# Designing a nanobody against a CdiI immunity protein

Target, a CdiI immunity protein domain-containing protein from Enterobacterales: MSYLLRCYFNQDFEVLFGNADETLAAYKATETVEERLQMKAEIDYLLALSLPDDELQDILLNKIDCNYYYPNEWSSSEEWLRHIYKQMN

Starting nanobody, numbered sequentially along its chain: QVQLQESGGGLVQPGGSLRLSCAASGTTLINNGNGWYRQAPGKERELVASIFSNDNTLYAESVEGRFTISRDNVKNTLYLQMNSLKPEDTAMYYCRDYYNGSWGQGTQVTVSS

Folding the sequences together gives this model.
Amino acid sequence: MSYLLRCYFNQDFEVLFGNADETLAAYKATETVEERLQMKAEIDYLLALSLPDDELQDILLNKIDCNYYYPNEWSSSEEWLRHIYKQMN
Amino acid sequence: QVQLQESGGGLVQPGGSLRLSCAASGTTLINNGNGWYRQAPGKERELVASIFSNDNTLYAESVEGRFTISRDNVKNTLYLQMNSLKPEDTAMYYCRDYYNGSWGQGTQVTVSS
Repeated sequence: MSYLLRCYFNQDFEVLFGNADETLAAYKATETVEERLQMKAEIDYLLALSLPDDELQDILLNKIDCNYYYPNEWSSSEEWLRHIYKQMN
Repeated sequence: QVQLQESGGGLVQPGGSLRLSCAASGTTLINNGNGWYRQAPGKERELVASIFSNDNTLYAESVEGRFTISRDNVKNTLYLQMNSLKPEDTAMYYCRDYYNGSWGQGTQVTVSS
């Protein structure tokens, strides 16, 4: 999951890929099944910990440095992570 | 509707073994993450074991080496093999599907002399 956020949701993602869902589609079209399963496993890990949303938000936006500000579009980090997860199936 | 049904709990003496099962319907377990949690009276629900979408596993320190998580993708069933059981393992055990965020209803495990 950190590979997706760092490499696809970078500072230029809107120019390179478009909106957030178009960026996810580019990732899915480009990367291997193995990479997508690894990304889903990283989401599994975060969901398994049941972290408070502010802590999870800090991980995604600050520690990993995702440049898509998903809190404007999603009511929680877990809802956005589940959306990503569903898109990879 | 996603439904998770735990079974296999019961009363067992210290040092004994139990195998818990979680049958899933309305979703599949293959390529998705799942886990077992437990809750003792007066305590918060805690993670016991996870099996991730890439088949990697994670265990709580208190159960590592004694418990084994597995799944059967044909039967769509998650398992927890619990060996060398201790009184502190006494709890209600729940399975969870991370993809949907769904919980089972729980199965009681009681370890007592």

All structures and binding outcomes described here were predicted by computer, and none was measured in an assay.

Design 1. The binder's Tyr99, in CDR3, was mutated to Arg. The tyrosine had packed against the target's Tyr85 and Lys86 and hydrogen-bonded to Asn89. This design underperformed the starting nanobody in silico by a wide margin, so the start remained the parent. The binder docked differently, with Arg99 against the target's Tyr3 and in a salt bridge with Glu35. A positive charge was probably ill suited to the original site, near the target's Arg82 and Lys86.

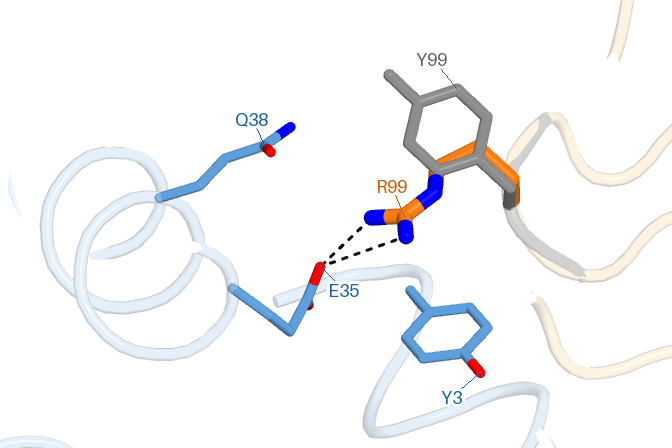
Tyr99 to Arg, with the old binder laid onto the new pose, showing the old side chain in gray, the new one in orange and target Tyr3, Glu35 and Gln38 in blue. Here and below, any dashes link polar atoms that lie close in one sampled model; a bond that most other predictions lack is treated as absent in the text.

Design 2. The same Tyr99 was mutated to Phe, keeping the ring that lay against the target's Tyr85 and Lys86 but removing the hydroxyl. In silico this outperformed the parent, which it replaced. Phe99 packed against the target's Arg82 and Tyr85 and made a backbone hydrogen bond to Arg82. The bond to Asn89 disappeared, as did some contacts from binder Asn31 and Ser53 to target Lys40 and Ala41. Nonpolar packing apparently mattered more here than reaching Asn89.

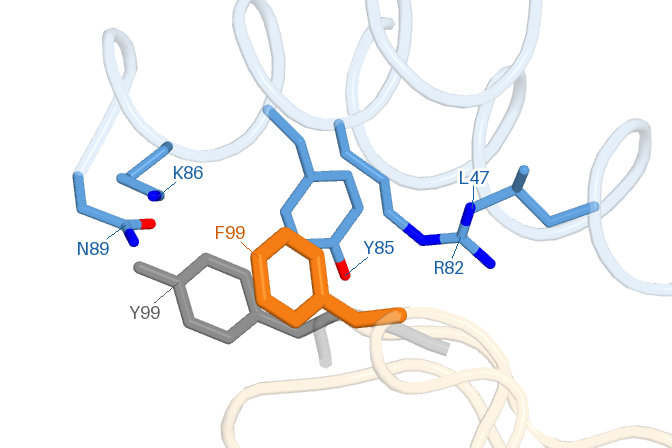
Tyr99 to Phe, with target Arg82, Tyr85, Lys86 and Asn89.

Design 3. Two mutations were combined, Gly33 to Leu in CDR1 and Ser53 to Asn in CDR2. Both old residues had hydrogen-bonded to the target's Asp44 through their backbones, and the serine had made a second bond to it. The pair severely underperformed the parent in silico and was dropped. No reliable binding pose emerged. Larger side chains may have crowded the approach to Asp44, although either mutation could have been responsible.

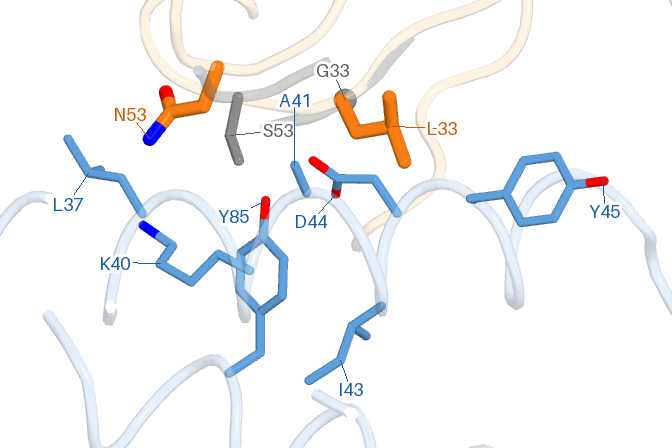
Gly33 to Leu and Ser53 to Asn, laid onto the parent's pose near target Lys40, Asp44 and Tyr85.

Design 4. Gly33, whose backbone bonded to the target's Asp44, was mutated to Ser on its own. The result underperformed the parent heavily in silico and was discarded. The binder could not be placed with confidence. Since even a small side chain had this effect, the position probably needed either the close approach or the backbone flexibility that glycine allows.

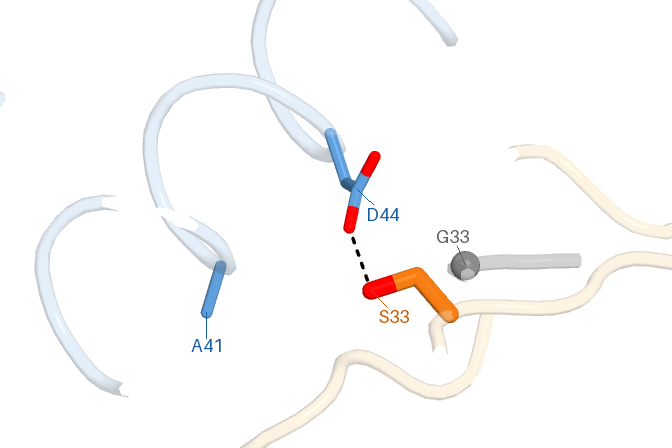
Gly33 to Ser, with target Ala41 and Asp44.

Design 5. In CDR2, Ser53 to Asn was paired with Asn54 to Phe. The serine had hydrogen-bonded to the target's Asp44, while the asparagine had rested against Leu37 and Ala41. This design greatly underperformed in silico, leaving the parent in place. Its docking was too uncertain to assign contacts. Both mutations added bulk where the loop met a target helix, a plausible cause that could not be pinned on either alone.

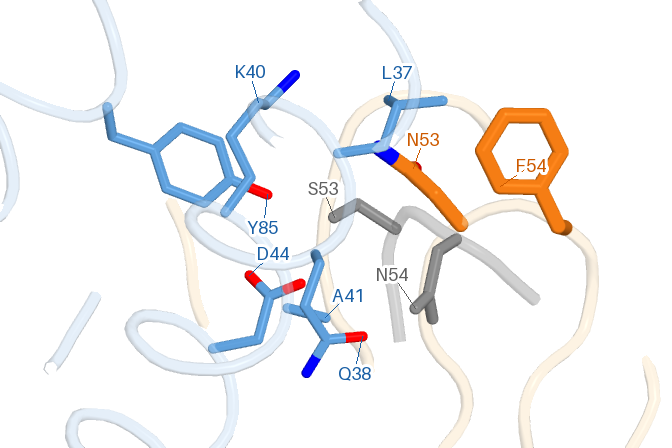
Ser53 to Asn and Asn54 to Phe, laid onto the parent's pose beside target Leu37, Ala41 and Asp44.

Design 6. The binder's Ser50, a CDR2 residue that only grazed the target's Ala48, was mutated to Thr. It underperformed the parent in silico and was not kept. Thr50 made equally little contact, but binder Asn54 lost its packing on target Leu37 and Ala41, and Phe99 moved from target Arg82 toward Lys86. Binder Asn31 and Tyr98 gained contacts with target Lys40 and Leu47, respectively. The added methyl group may have nudged the binder into a poorer fit.

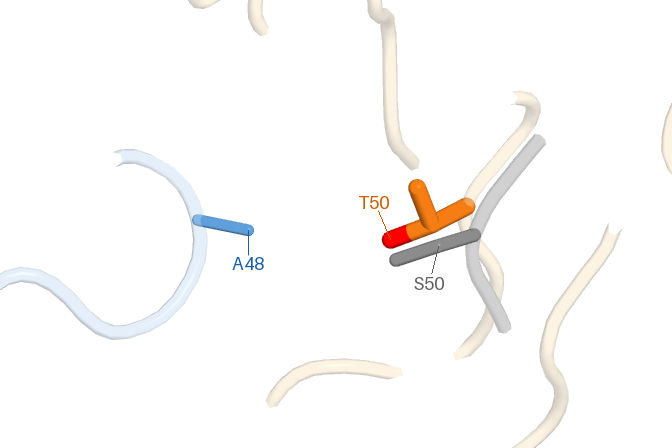
Ser50 to Thr, with target Ala48.

Design 7. Asn31 in CDR1, which had only brushed the target's Lys40 and Tyr85, was mutated to Gly. The parent was retained, as the mutant underperformed it in silico. Gly31 made a backbone hydrogen bond to the target's Lys40, and other contacts were both gained and lost, including the loss of binder Asn54's packing on target Leu37. These exchanges did not clearly explain the result, though glycine may have made the loop too flexible.

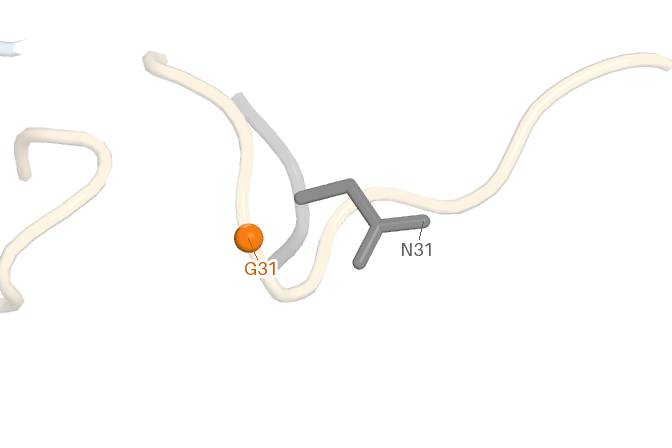
Asn31 to Gly, with no target residue near enough to be drawn.

Design 8. Asn32 to Asp in CDR1 was combined with Tyr98 to Lys in CDR3. Asn32 had been in marginal contact with the target's Asp44 and Tyr85, whereas Tyr98 had packed against Asp44 and Ala48 and bonded to Arg82 through its backbone. In silico the combination underperformed the parent drastically and was set aside. No dependable complex was predicted. A negative charge near the target's Asp44, the loss of the aromatic ring, or both could have been the cause.

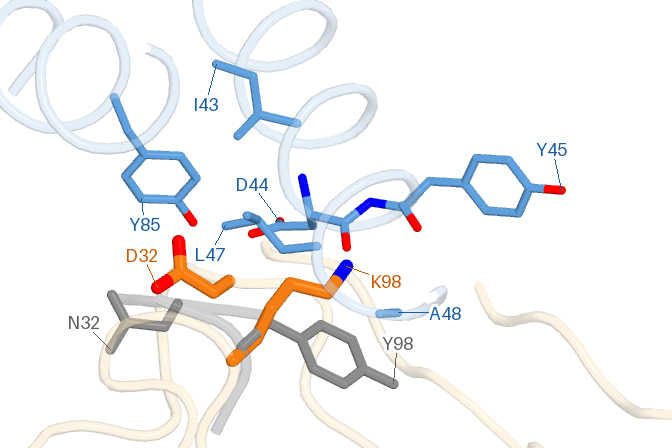
Asn32 to Asp and Tyr98 to Lys, laid onto the parent's pose near target Asp44, Leu47, Ala48 and Tyr85.

Design 9. Ile30 in CDR1 was mutated to Ser, and Ser53 in CDR2 to Ala. The isoleucine had no consistent target contact, while the serine had made two hydrogen bonds to the target's Asp44. This design outperformed the parent in silico, and both mutations were carried forward. Ser30 also stayed clear of the target. Ala53 kept the backbone bond to Asp44 and packed against the target's Lys40, while binder Asn31 regained its backbone bond to Lys40 and Phe99 added packing on target Lys86. The hydroxyl at 53 thus seemed dispensable, but the gain could not be credited to one mutation.

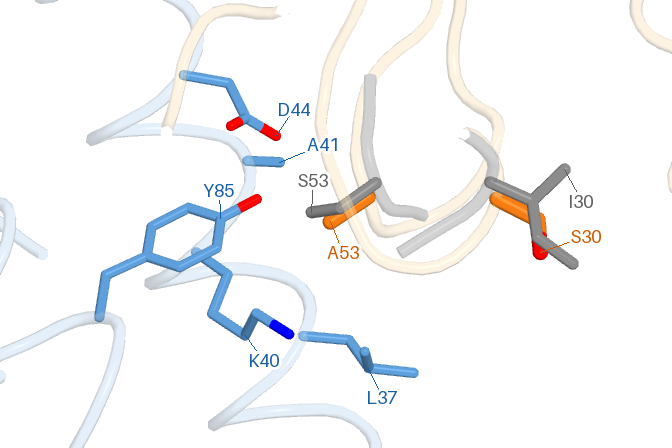
Ile30 to Ser and Ser53 to Ala, with target Lys40, Ala41 and Asp44.

Design 10. CDR1 received two mutations, Asn31 to Gln and Gly33 to Ser. The backbone of Asn31 had bonded to the target's Lys40, and that of Gly33 to Asp44 and Tyr85. The design underperformed its parent by a long way in silico and went no further. It had no trustworthy pose. Ser33 alone had done the same in design 4, so little could be learned about Gln31.

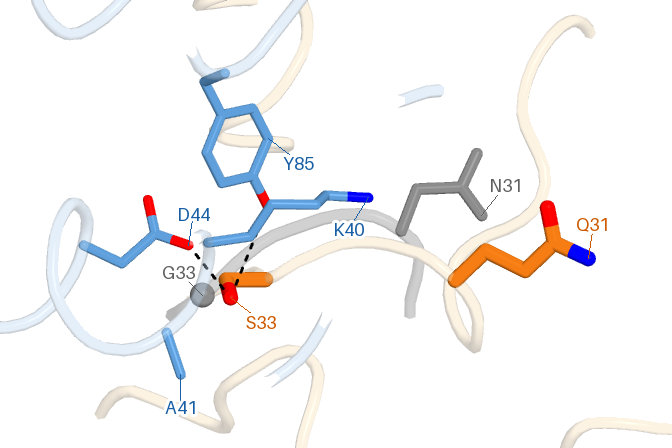
Asn31 to Gln and Gly33 to Ser, with target Lys40, Asp44 and Tyr85.

Design 11. Tyr98 and Phe99 in CDR3 were each mutated to Glu. Tyr98 had packed against the target's Asp44 and Ala48, Phe99 against Arg82, Tyr85 and Lys86, and both backbones had bonded to Arg82. In silico this markedly underperformed the parent, which stayed. Glu98 formed a salt bridge with the target's Arg82, and Glu99 touched Tyr85 and hydrogen-bonded to Asn89. However, the pose shifted, breaking hydrogen bonds from binder Gly33, Tyr37 and Arg96 to target Asp44, Ala48 and Leu47, respectively. A new salt bridge apparently could not make up for the packing of two rings.

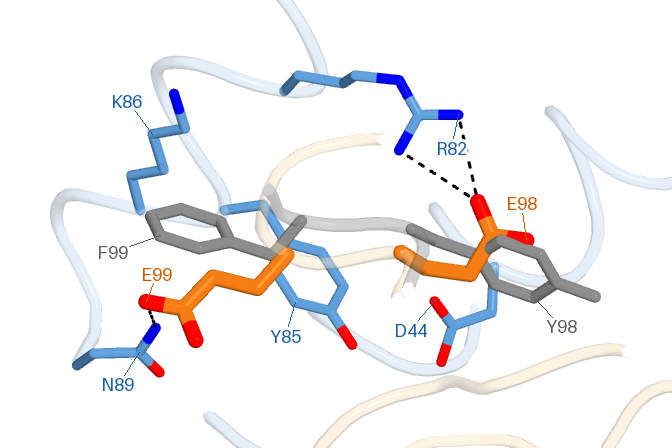
Tyr98 to Glu and Phe99 to Glu, with the old binder laid onto the new pose, near target Arg82, Tyr85 and Asn89.

Design 12. Phe52 to His in CDR2 accompanied Gly101 to Gln in CDR3. The phenylalanine had lain against the target's Ala41, Asp44 and Tyr45, while the glycine had scarcely reached Arg82. The pair underperformed badly in silico, and the parent was unchanged. The prediction settled on no credible pose. Histidine may have been too polar for the patch around Ala41, although an effect of Gln101 on the loop could not be excluded.

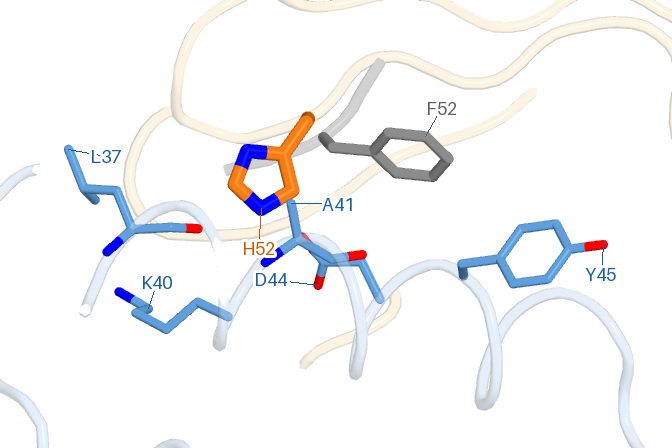
Phe52 to His, laid onto the parent's pose beside target Ala41, Asp44 and Tyr45.

Design 13. Phe52 was mutated to Leu, and Phe99 to Met. The first ring had covered the target's Ala41, Asp44 and Tyr45, and the second had packed against Arg82, Tyr85 and Lys86. Outperforming the parent in silico, this design took its place. Leu52 packed only on Ala41, while Met99 kept the backbone bond to Arg82 and the packing on Tyr85 and Lys86. In CDR1, Asn31 now rested on the target's Leu37, and Asn32 hydrogen-bonded to Lys40 and packed against Tyr85. Slimmer hydrophobic side chains may have let CDR1 settle closer, though neither mutation was tested separately.

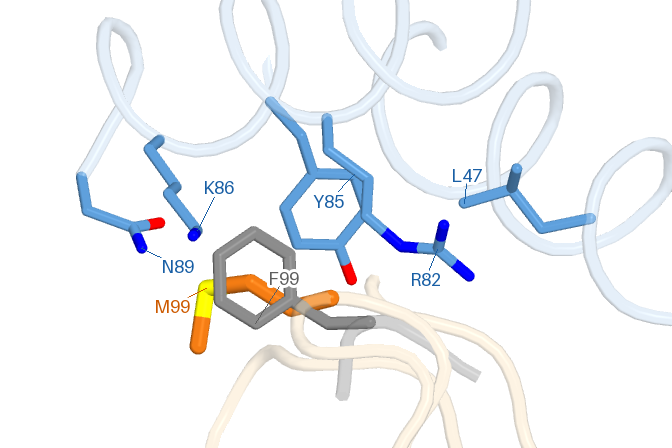
Phe99 to Met, with target Arg82, Tyr85 and Lys86.

Design 14. Gly33 to Ser was tried in this new parent, where the glycine backbone bonded to the target's Asp44 and Tyr85. It underperformed sharply in silico and was rejected. Once more, no convincing pose was found, suggesting that the changes at 52, 53 and 99 had not relaxed the need for glycine.

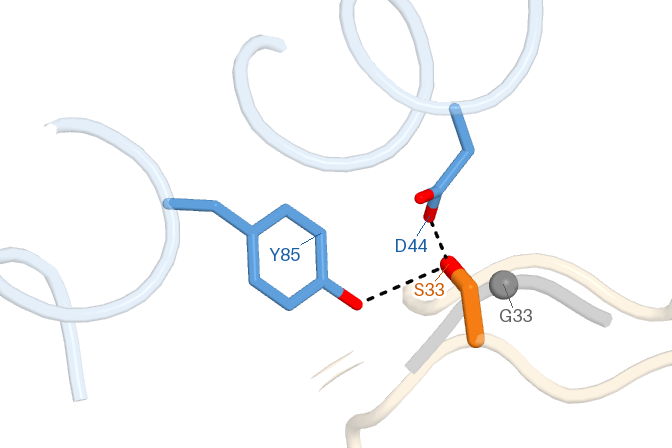
Gly33 to Ser, with target Asp44 and Tyr85.

Design 15. Leu58 in CDR2, which packed against the target's Tyr45, was mutated to Tyr. The mutant underperformed the parent in silico and was not adopted. Tyr58 made no lasting target contact, and the CDR1 contacts gained in design 13 vanished, although Met99 picked up packing on the target's Arg82. The larger, more rigid ring probably could not sit against Tyr45 as leucine had.

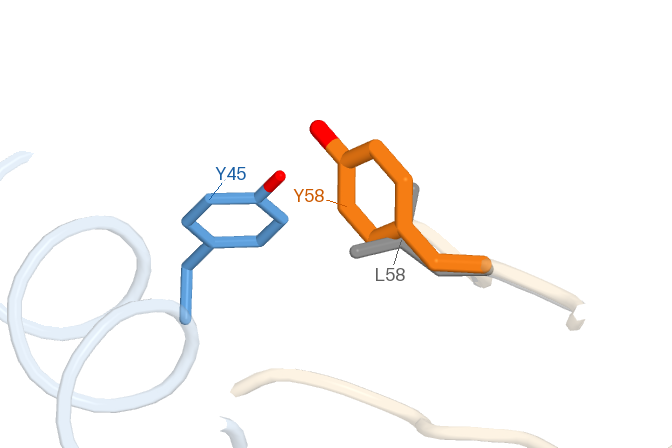
Leu58 to Tyr, with target Tyr45.

Design 16. Ser50 to Thr was combined with Asn54 to Asp in CDR2. The binder's Ser50 had lightly touched the target's Ala48, while Asn54 had packed against Leu37 and Ala41 and hydrogen-bonded to Gln38. In silico the design underperformed the parent substantially and was abandoned. Its position on the target was unresolved. Thr50 alone had cost less in an earlier parent, hinting that a charge beside the nonpolar Leu37 and Ala41 added to the damage.

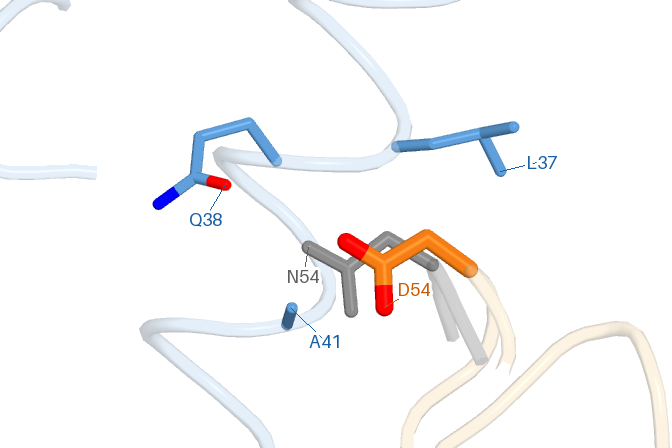
Asn54 to Asp, laid onto the parent's pose beside target Leu37, Gln38 and Ala41.

Design 17. Gly33 was mutated to Glu, and Leu52 to Lys. The glycine backbone had bonded to the target's Asp44 and Tyr85, and the leucine had packed on Ala41. This design severely underperformed in silico, so the parent stood. No reliable pose was obtained. Glu33 would have brought bulk and like charge toward Asp44, and Lys52 a charge onto a nonpolar contact, so either might have sufficed.

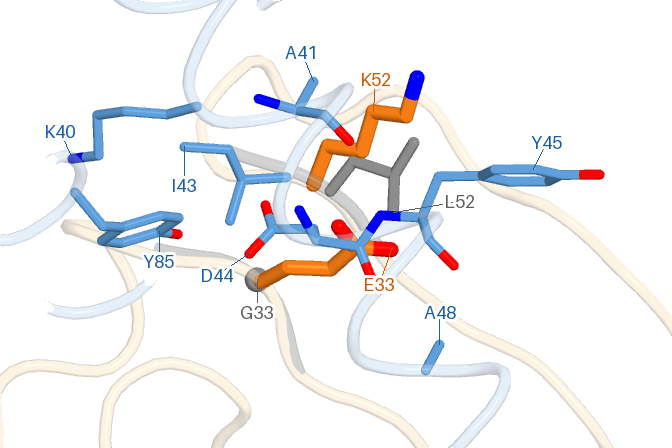
Gly33 to Glu and Leu52 to Lys, laid onto the parent's pose near target Ala41, Asp44 and Tyr85.

Design 13 was the best overall. It carried Ile30 to Ser, Phe52 to Leu, Ser53 to Ala and Tyr99 to Met, and far outperformed the starting nanobody in silico, with a confidently predicted interface.

Final sequence: QVQLQESGGGLVQPGGSLRLSCAASGTTLSNNGNGWYRQAPGKERELVASILANDNTLYAESVEGRFTISRDNVKNTLYLQMNSLKPEDTAMYYCRDYMNGSWGQGTQVTVSS

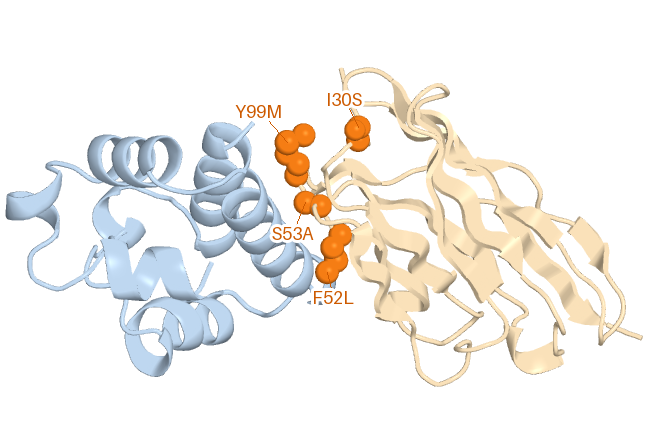
The final complex, with the target in pale blue, the binder in pale orange and side chains that differ from the start as orange spheres.

The predictions favored a close fit against two helical stretches of the target, Leu37 to Ala48 and Arg82 to Lys86. At the center, the target's Asp44 bonded to the backbones of binder Gly33 and Ala53. Every design that replaced Gly33 lost its pose. Position 53 accommodated Ser or Ala, whereas Asn appeared only in double mutants that fared poorly.

Around this center, the predictions favored uncharged side chains: Leu52 on the target's Ala41, Leu58 on Tyr45, Tyr98 across Asp44, Leu47 and Ala48, and a hydrophobic Met or Phe at 99 against Tyr85. The best design kept binder Asn31, Asn32 and Asn54 for packing and hydrogen bonds around target Leu37, Gln38 and Lys40. Binder Tyr37 in the framework and Arg96 in CDR3, neither ever mutated, bonded to the target's backbone at Ala48 and Leu47, respectively.

The changes to avoid were any side chain at binder position 33, extra bulk at 50 or 58, glycine at 31, and new charges at the interface. Every design that introduced a charge was predicted to bind far worse, even when it formed a salt bridge, although most of these carried a second mutation.